The target, a putative pterin-4-alpha-carbinolamine dehydratase, has the sequence: MEDFEKEIKDLAGWEKVENKLKKDFKFKDFIEAFSFVTRIALISEKMNHHPDITISYNSVHIDLTTHDINSVSKNDIILAGKIEELI

The starting binder, a nanobody of 126 residues, has the sequence: QVQLVESGGGPVEAGGSLRLSCAASGRTDDILAMAWFRQAPGKEREFLSVLRWSLNRTSIADSVKGRFTMSRDPAKITVYLQMNGLKPEDTAVYYCAANTYASLSSYDEESIYDDWGQGTQVTVSS

This is the structural model for those sequences.
Amino acid sequence: MEDFEKEIKDLAGWEKVENKLKKDFKFKDFIEAFSFVTRIALISEKMNHHPDITISYNSVHIDLTTHDINSVSKNDIILAGKIEELI
Amino acid sequence: QVQLVESGGGPVEAGGSLRLSCAASGRTDDILAMAWFRQAPGKEREFLSVLRWSLNRTSIADSVKGRFTMSRDPAKITVYLQMNGLKPEDTAVYYCAANTYASLSSYDEESIYDDWGQGTQVTVSS
Repeated sequence: MEDFEKEIKDLAGWEKVENKLKKDFKFKDFIEAFSFVTRIALISEKMNHHPDITISYNSVHIDLTTHDINSVSKNDIILAGKIEELI
Repeated sequence: QVQLVESGGGPVEAGGSLRLSCAASGRTDDILAMAWFRQAPGKEREFLSVLRWSLNRTSIADSVKGRFTMSRDPAKITVYLQMNGLKPEDTAVYYCAANTYASLSSYDEESIYDDWGQGTQVTVSS
């Protein structure tokens, strides 16, 4: 039932769309983009909370949601913050 | 793609203070971080501070910690460097830089910054 509109606004570039928290990242090359995804994987395993990730060359698209509630939860906000700290 | 203009430099007495400004224009939506560097005569460019835009978080180099602070005005897309307790060794050209691609490299590395200002001279007299 919690509405994270304030927290989402504090995460520049993240957008709530269809009960998901989304952001695109653009890197200079494929190696950096893939390395970014690998580091996200490590964080996600530690949290036992996993994003949907799409990589296309130097671009990475991230979707965060909590399937149990079909919406954005606190874990999604925390993961978004941890992802931002990687860059 | 991002134009950066530094201002606020000039002569100052040792122990004095200055506030530098860096106004960004152009494709400012692409900015992920803005940083301050300086280059003293005959020396390599030195990292001073960075503000990460999405987190509104600053980091300050150890060499100036306690004397320099960084802040922003998001409405003007402008960052500031407040410099207190200035010493003759702070004499340098101060540069503003912007990072517009995501990077896994350290923010103190020059190579991650795509756009640079022309610099503003700070001269600290004894």

The site combines a strand and loop (K26, F27, K28), a helical face (E32, S35, F36, R39) and the end of the target chain (E84 to I87), with L11 nearby. The nanobody meets it through CDR2 and CDR3, and is numbered sequentially rather than by an antibody scheme. All structures and binding outcomes here are computed predictions, not measurements. Each trial modifies the best design so far, called the template.

The first trial sets Y101→E, S103→Y and Y107→E against the starting template, and predicted binding is far inferior. In the template's CDR3, Y101 lies across target K26, F27 and K28, S103 grazes the surface, and Y107 hydrogen-bonds to the target's I87 backbone. The variant cannot be placed reliably. Exchanging two contacting rings for acids may be costly, but no substitution is isolated.

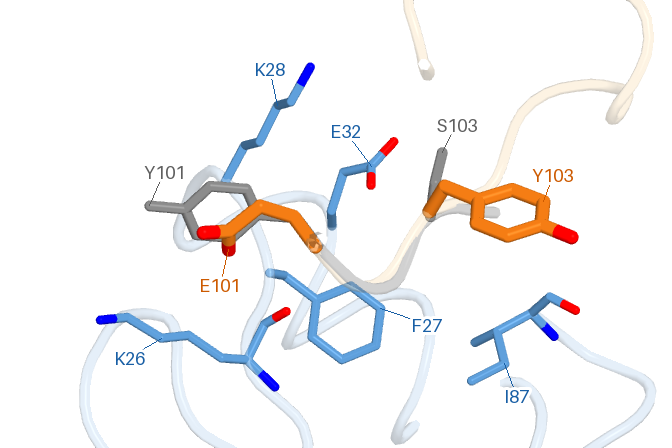
S103→Y and Y101→E are overlaid on the template's pose near target K26, F27, K28 and E32, with old side chains gray, new ones orange and target residues blue. These views use one predicted model apiece and draw its polar contacts as dashes; the text counts only contacts that most of the models share.

After A102→L, the binder is predicted to bind more loosely. Leucine keeps alanine's backbone hydrogen bond to target K26 and its contacts with F27 and I87, and also reaches F25. However, binder S54, R57 and Y107 lose their polar links to the target's chain end, suggesting that the extra bulk unsettles the surrounding fit.

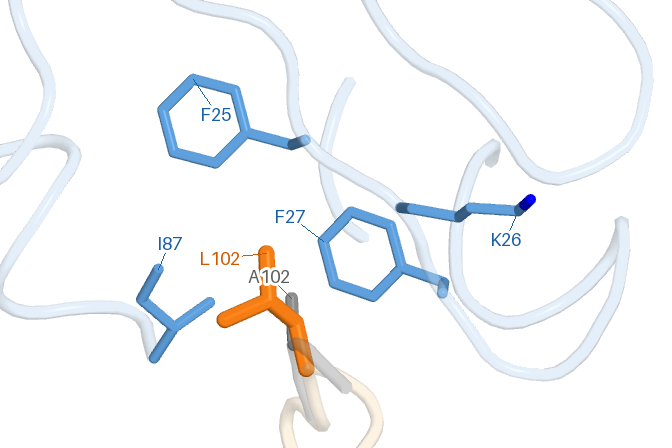
A102→L is shown beside target F25, K26, F27 and I87.

For D29→S, predicted affinity is essentially flat, and the template stands. Neither residue makes lasting contact with the target from this CDR1 position, so its charge appears to matter little.

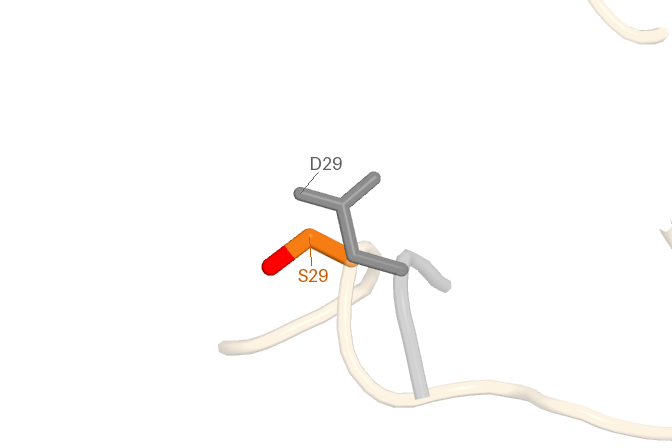
D29→S is shown, with no target residue near enough to draw.

The L104→P variant is expected to engage the target far less strongly than the template. Leucine rests against target S35, F36 and R39, whereas the variant finds no dependable placement. Proline offers less hydrophobic reach and constrains the backbone, and either could harm CDR3.

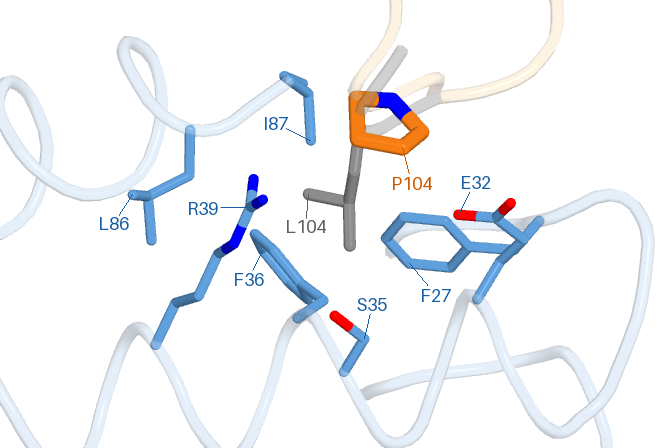
L104→P is shown with target E32, S35, F36 and R39.

Set against the template, a variant combining S54→Y, L55→G and N99→S is superior in predicted binding, and all three substitutions are carried forward. In CDR2, position 54 trades contact with target A12 and a hydrogen bond to E84 for packing against L11 and E84. G55 gives up leucine's contacts with target E84 and E85, while position 99 stays off the interface. Binder L104 gains contact with target E32, and binder I112 with K28. Binder R57 loses its salt bridge to target E85 and replaces R52 and Y107 in bonding to the target's I87 backbone. The broad tyrosine ring may help, but its contribution cannot be separated from the others.

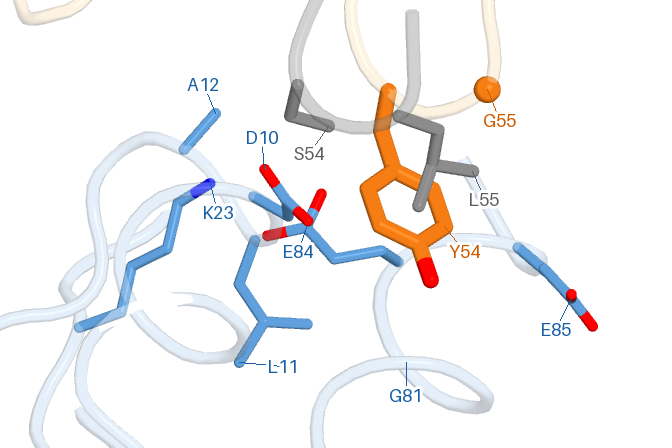
S54→Y and L55→G are shown near target L11, A12, E84 and E85.

After L104→Q, modelled binding is far looser. Leucine touches target E32, S35, F36, R39 and L86. Glutamine hydrogen-bonds to E32, S35 and R39 and still meets F36, but loses L86, while binder Y54 slips from target L11 and E84. The new bonds apparently fail to repay the cost of burying an amide in place of a hydrocarbon.

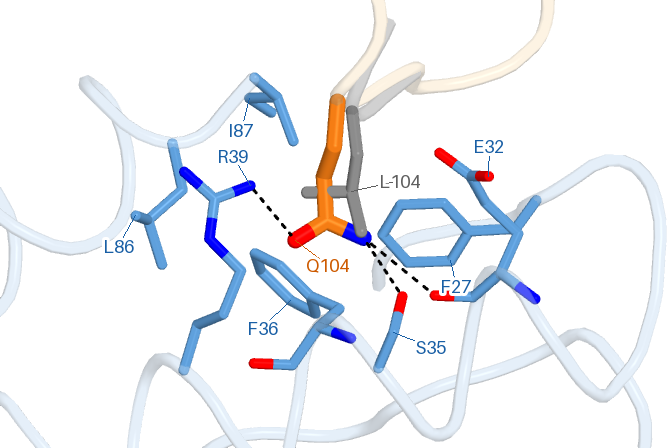
L104→Q is shown among target E32, S35, F36, R39 and L86.

With R52→S, Y54→W and L104→D, predicted affinity is sharply down. In the template, R52 only brushes target I87, while Y54 and L104 both supply packing. No reliable complex emerges for the variant. An aspartate near target E32 and F36 is a plausible liability, although the two CDR2 substitutions may contribute.

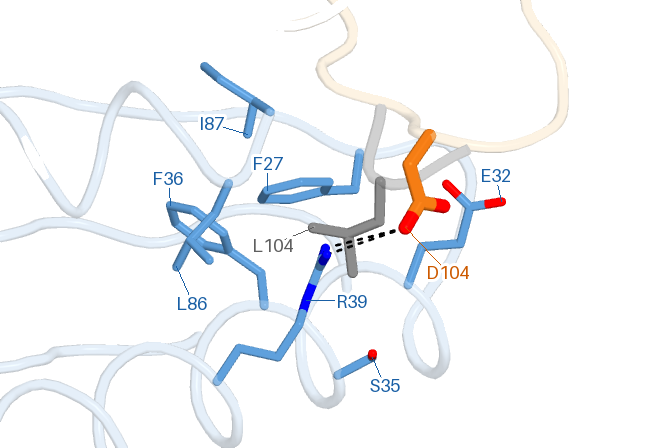
L104→D is shown among target E32, S35, F36 and R39.

The Y107→R variant is predicted to engage the target more strongly, and becomes the template. Y107 has no persistent contact by this stage, whereas arginine restores a hydrogen bond to the backbone of target I87. Binder S103 also gains a hydrogen bond to target E32. A long side chain ending in a positive group with several hydrogen-bond donors plausibly suits this acidic end of the target.

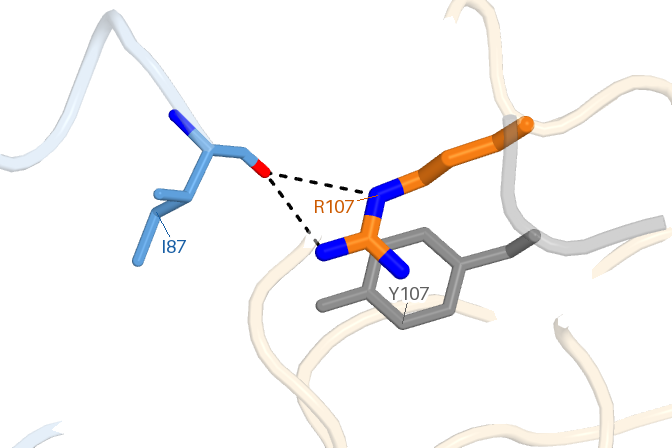
Y107→R is shown beside target I87.

Compared with this template, S103→F is far inferior in computed binding. Serine's hydrogen bond to target E32 disappears, and the ring only skims F27, E32, L86 and I87. Despite these mostly hydrophobic neighbours, there seems to be no pocket for a large side chain.

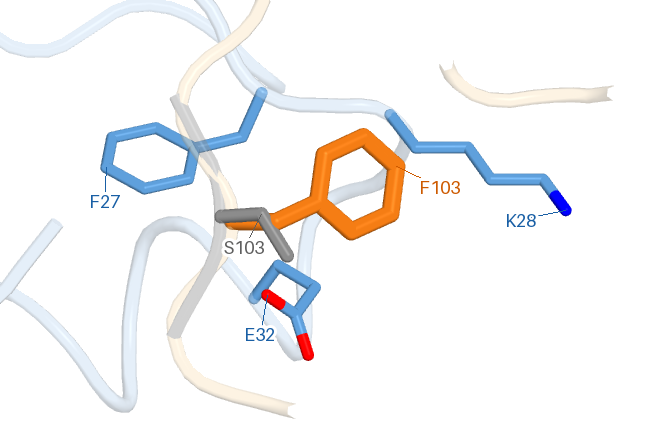
S103→F is shown with target F27, K28 and E32.

After Y101→Q, A102→Y and R107→W, the binder is expected to hold far more loosely. Q101 retains target K28 but loses K26 and F27, and W107 forfeits the hydrogen bond to target I87. Y102 keeps alanine's contacts and adds target F25 and a hydrogen bond to K23, while binder Y54 and S103 lose their former partners. The losses seem to outweigh these additions, though no single substitution can be blamed.

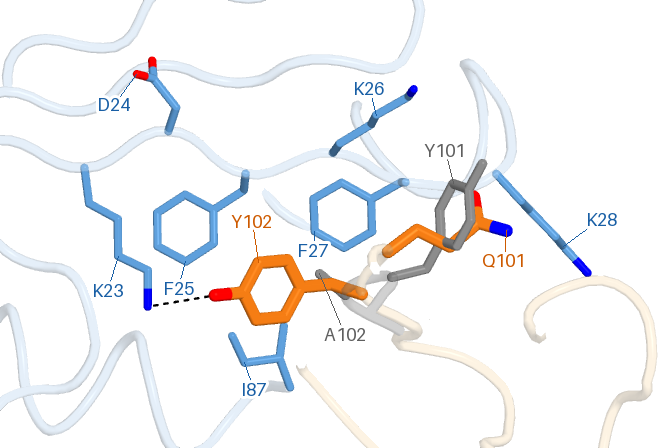
A102→Y and Y101→Q are shown near target K23, F25, K26, F27 and K28.

For Y54→N, R107→K and D114→R, predicted affinity falls steeply. N54 replaces ring packing with a hydrogen bond to target E84, and K107 does not maintain the bond to I87. Reversing the charge of binder D114 removes its salt bridge to target K28. The nanobody shifts and its E109 pairs with K28 instead, apparently without making up for the combined losses.

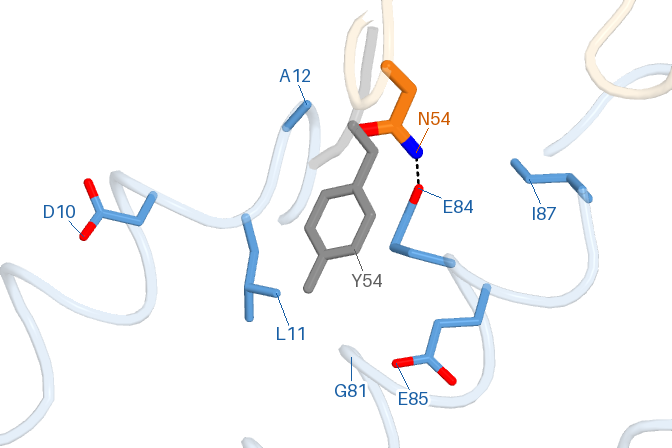
Y54→N is shown near target L11, A12 and E84.

The I112→D variant is modelled as engaging the target about as strongly as the template, which is retained. This CDR3 isoleucine only grazes target K28, and aspartate makes no lasting contact. Target E32 loses its hydrogen bond from binder S103 and its packing with L104, which suggests that neither is essential.

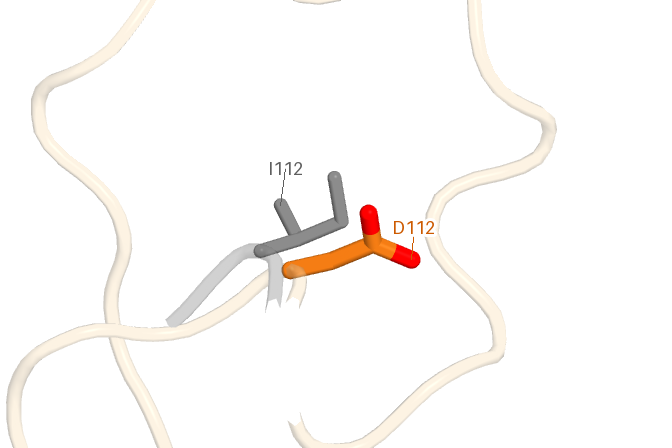
I112→D is shown, with no target residue within drawing range.

Set against the template, S103→I is far inferior in predicted binding. Isoleucine cannot replace serine's hydrogen bond to target E32 and scarcely reaches L86 and I87. Since the preceding trial loses that bond at little cost, hydrophobic bulk is the likelier problem for both isoleucine and phenylalanine.

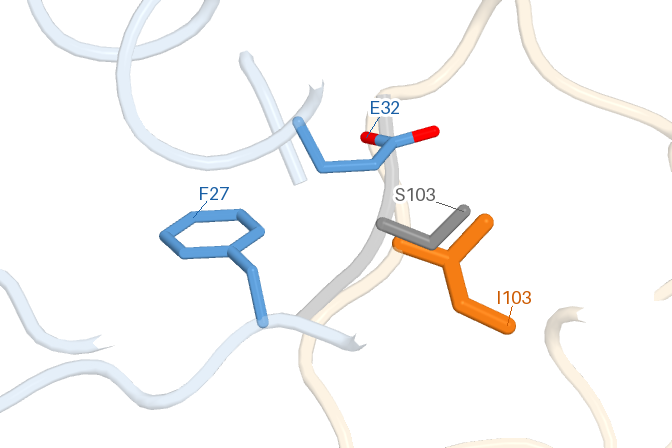
S103→I is shown beside target F27 and E32.

After L32→A, Y54→S and R107→L, computed binding is far looser. Binder position 32, in CDR1, stays off the interface. S54 hydrogen-bonds to target E84 but gives up the ring's packing, L107 loses the bond to target I87, and binder R57 releases the E84 backbone. The changes at 54 and 107 are the more evident suspects, though an indirect effect of A32 remains possible.

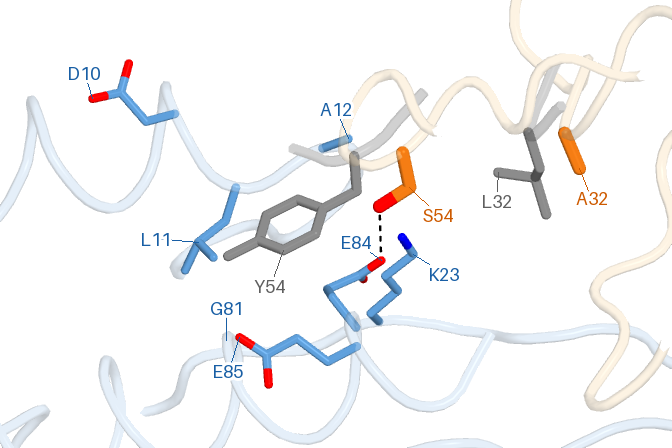
Y54→S and L32→A are shown with target L11, A12, E84 and E85.

With Y101→L, A102→R and R107→H, predicted affinity drops greatly. The template uses these positions to hold target K26, F27, K28 and I87, and the variant has no trustworthy bound arrangement. Crowding by arginine at 102 is one possible cause, confounded with the loss of the tyrosine ring and of R107.

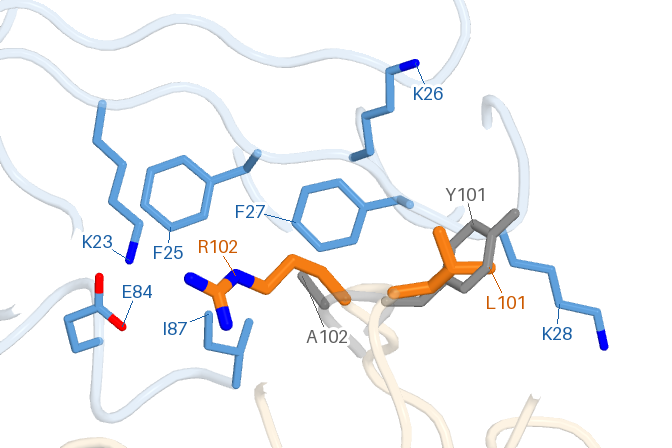
A102→R and Y101→L are shown near target F25, K26, F27, K28 and I87.

The S105→I variant is predicted to engage the target far less strongly than the template. Both residues make only glancing contact with target E32 from CDR3, and binder Y54 even gains contact with target G81. The contacts do not explain this result.

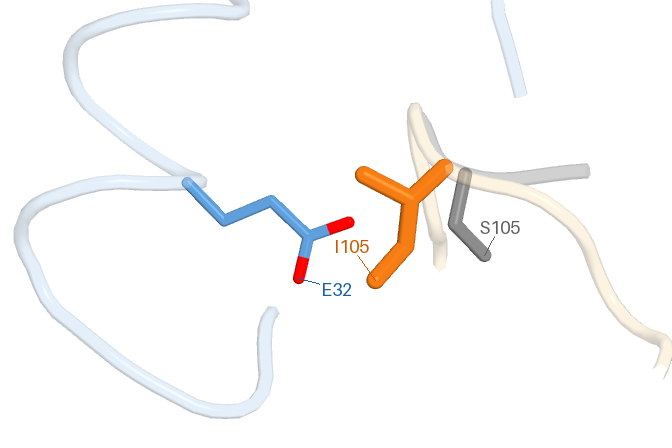
S105→I is shown beside target E32.

Against the template, A102→W is far inferior in modelled binding. Alanine sits against target F27 and I87 while its backbone pairs with K26, but the tryptophan variant cannot be positioned with confidence. The indole is probably too large for so close an approach.

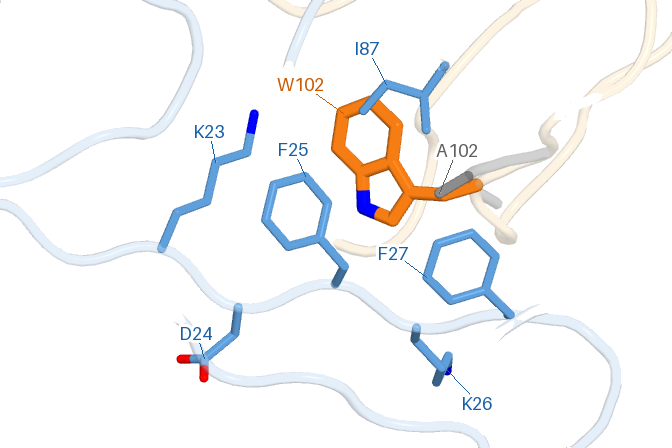
A102→W is shown with target F25, K26, F27 and I87.

After A102→I, the binder is expected to bind far more loosely. No reliable complex remains to show whether the pairing with target K26 survives. Isoleucine matches leucine in size yet incurs a larger penalty, perhaps because it branches next to the backbone, although the two are tested on different templates.

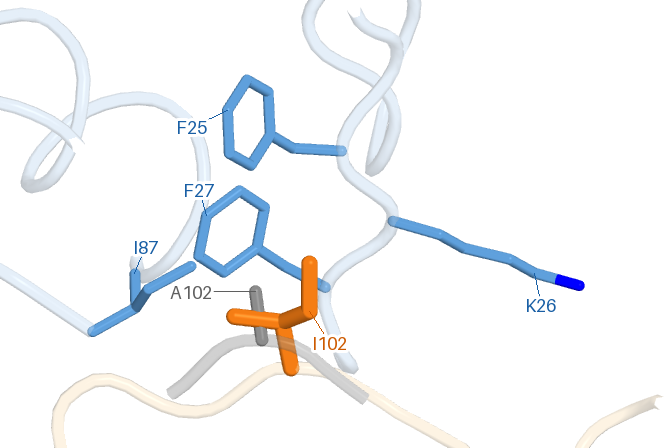
A102→I is shown with target F25, K26, F27 and I87.

For Y54→R, predicted affinity is down. Arginine lies against target A12 instead of L11 and E84. Binder R57 also loses its bond to the target's E84 backbone, and binder S103 and L104 lose contacts with E32. A flexible, charged chain seems a poor replacement for the ring, even near acidic residues.

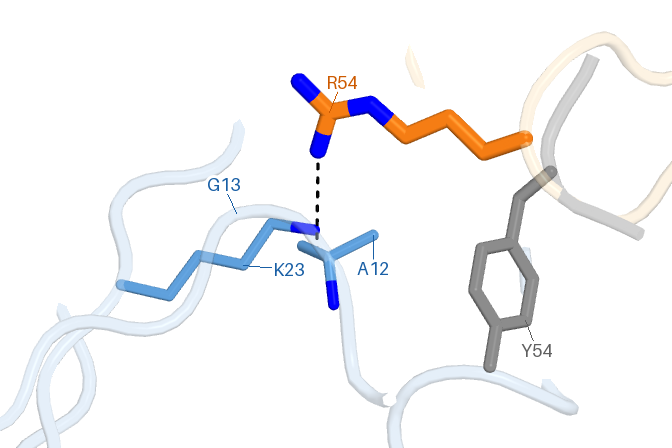
Y54→R is shown near target A12, G13 and K23, with the template overlaid on the variant's pose.

The best design overall carries S54→Y, L55→G, N99→S and Y107→R. Its predicted binding is far better than that of the starting nanobody, with moderate confidence in the modelled interface. Its sequence is: QVQLVESGGGPVEAGGSLRLSCAASGRTDDILAMAWFRQAPGKEREFLSVLRWYGNRTSIADSVKGRFTMSRDPAKITVYLQMNGLKPEDTAVYYCAASTYASLSSRDEESIYDDWGQGTQVTVSS

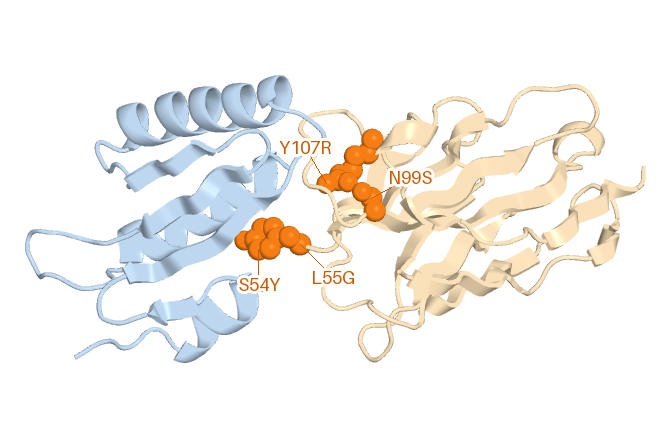
The final complex is shown with the target pale blue, the binder pale orange and the side chains that differ from the start as orange spheres.

The predictions favor an interface built around the binder's CDR3. Y101 covers target K26 to K28, a small A102 pairs with the K26 backbone, and a hydrophobic L104 sits against the helical face around F36. Arginine is preferred at 107, where it bonds to the target's I87 backbone, and an acidic D114 pairs with target K28. In CDR2, tyrosine at 54 covers target L11 and E84, while R57 bonds to the backbone of E84 and E85. Y101 and D114 are altered only in combinations, and R57 never, so their requirements are less certain. The predictions disfavor enlarging A102, replacing S103 or S105 with bulky hydrophobic residues, and putting proline or a polar side chain at 104, even one that adds hydrogen bonds.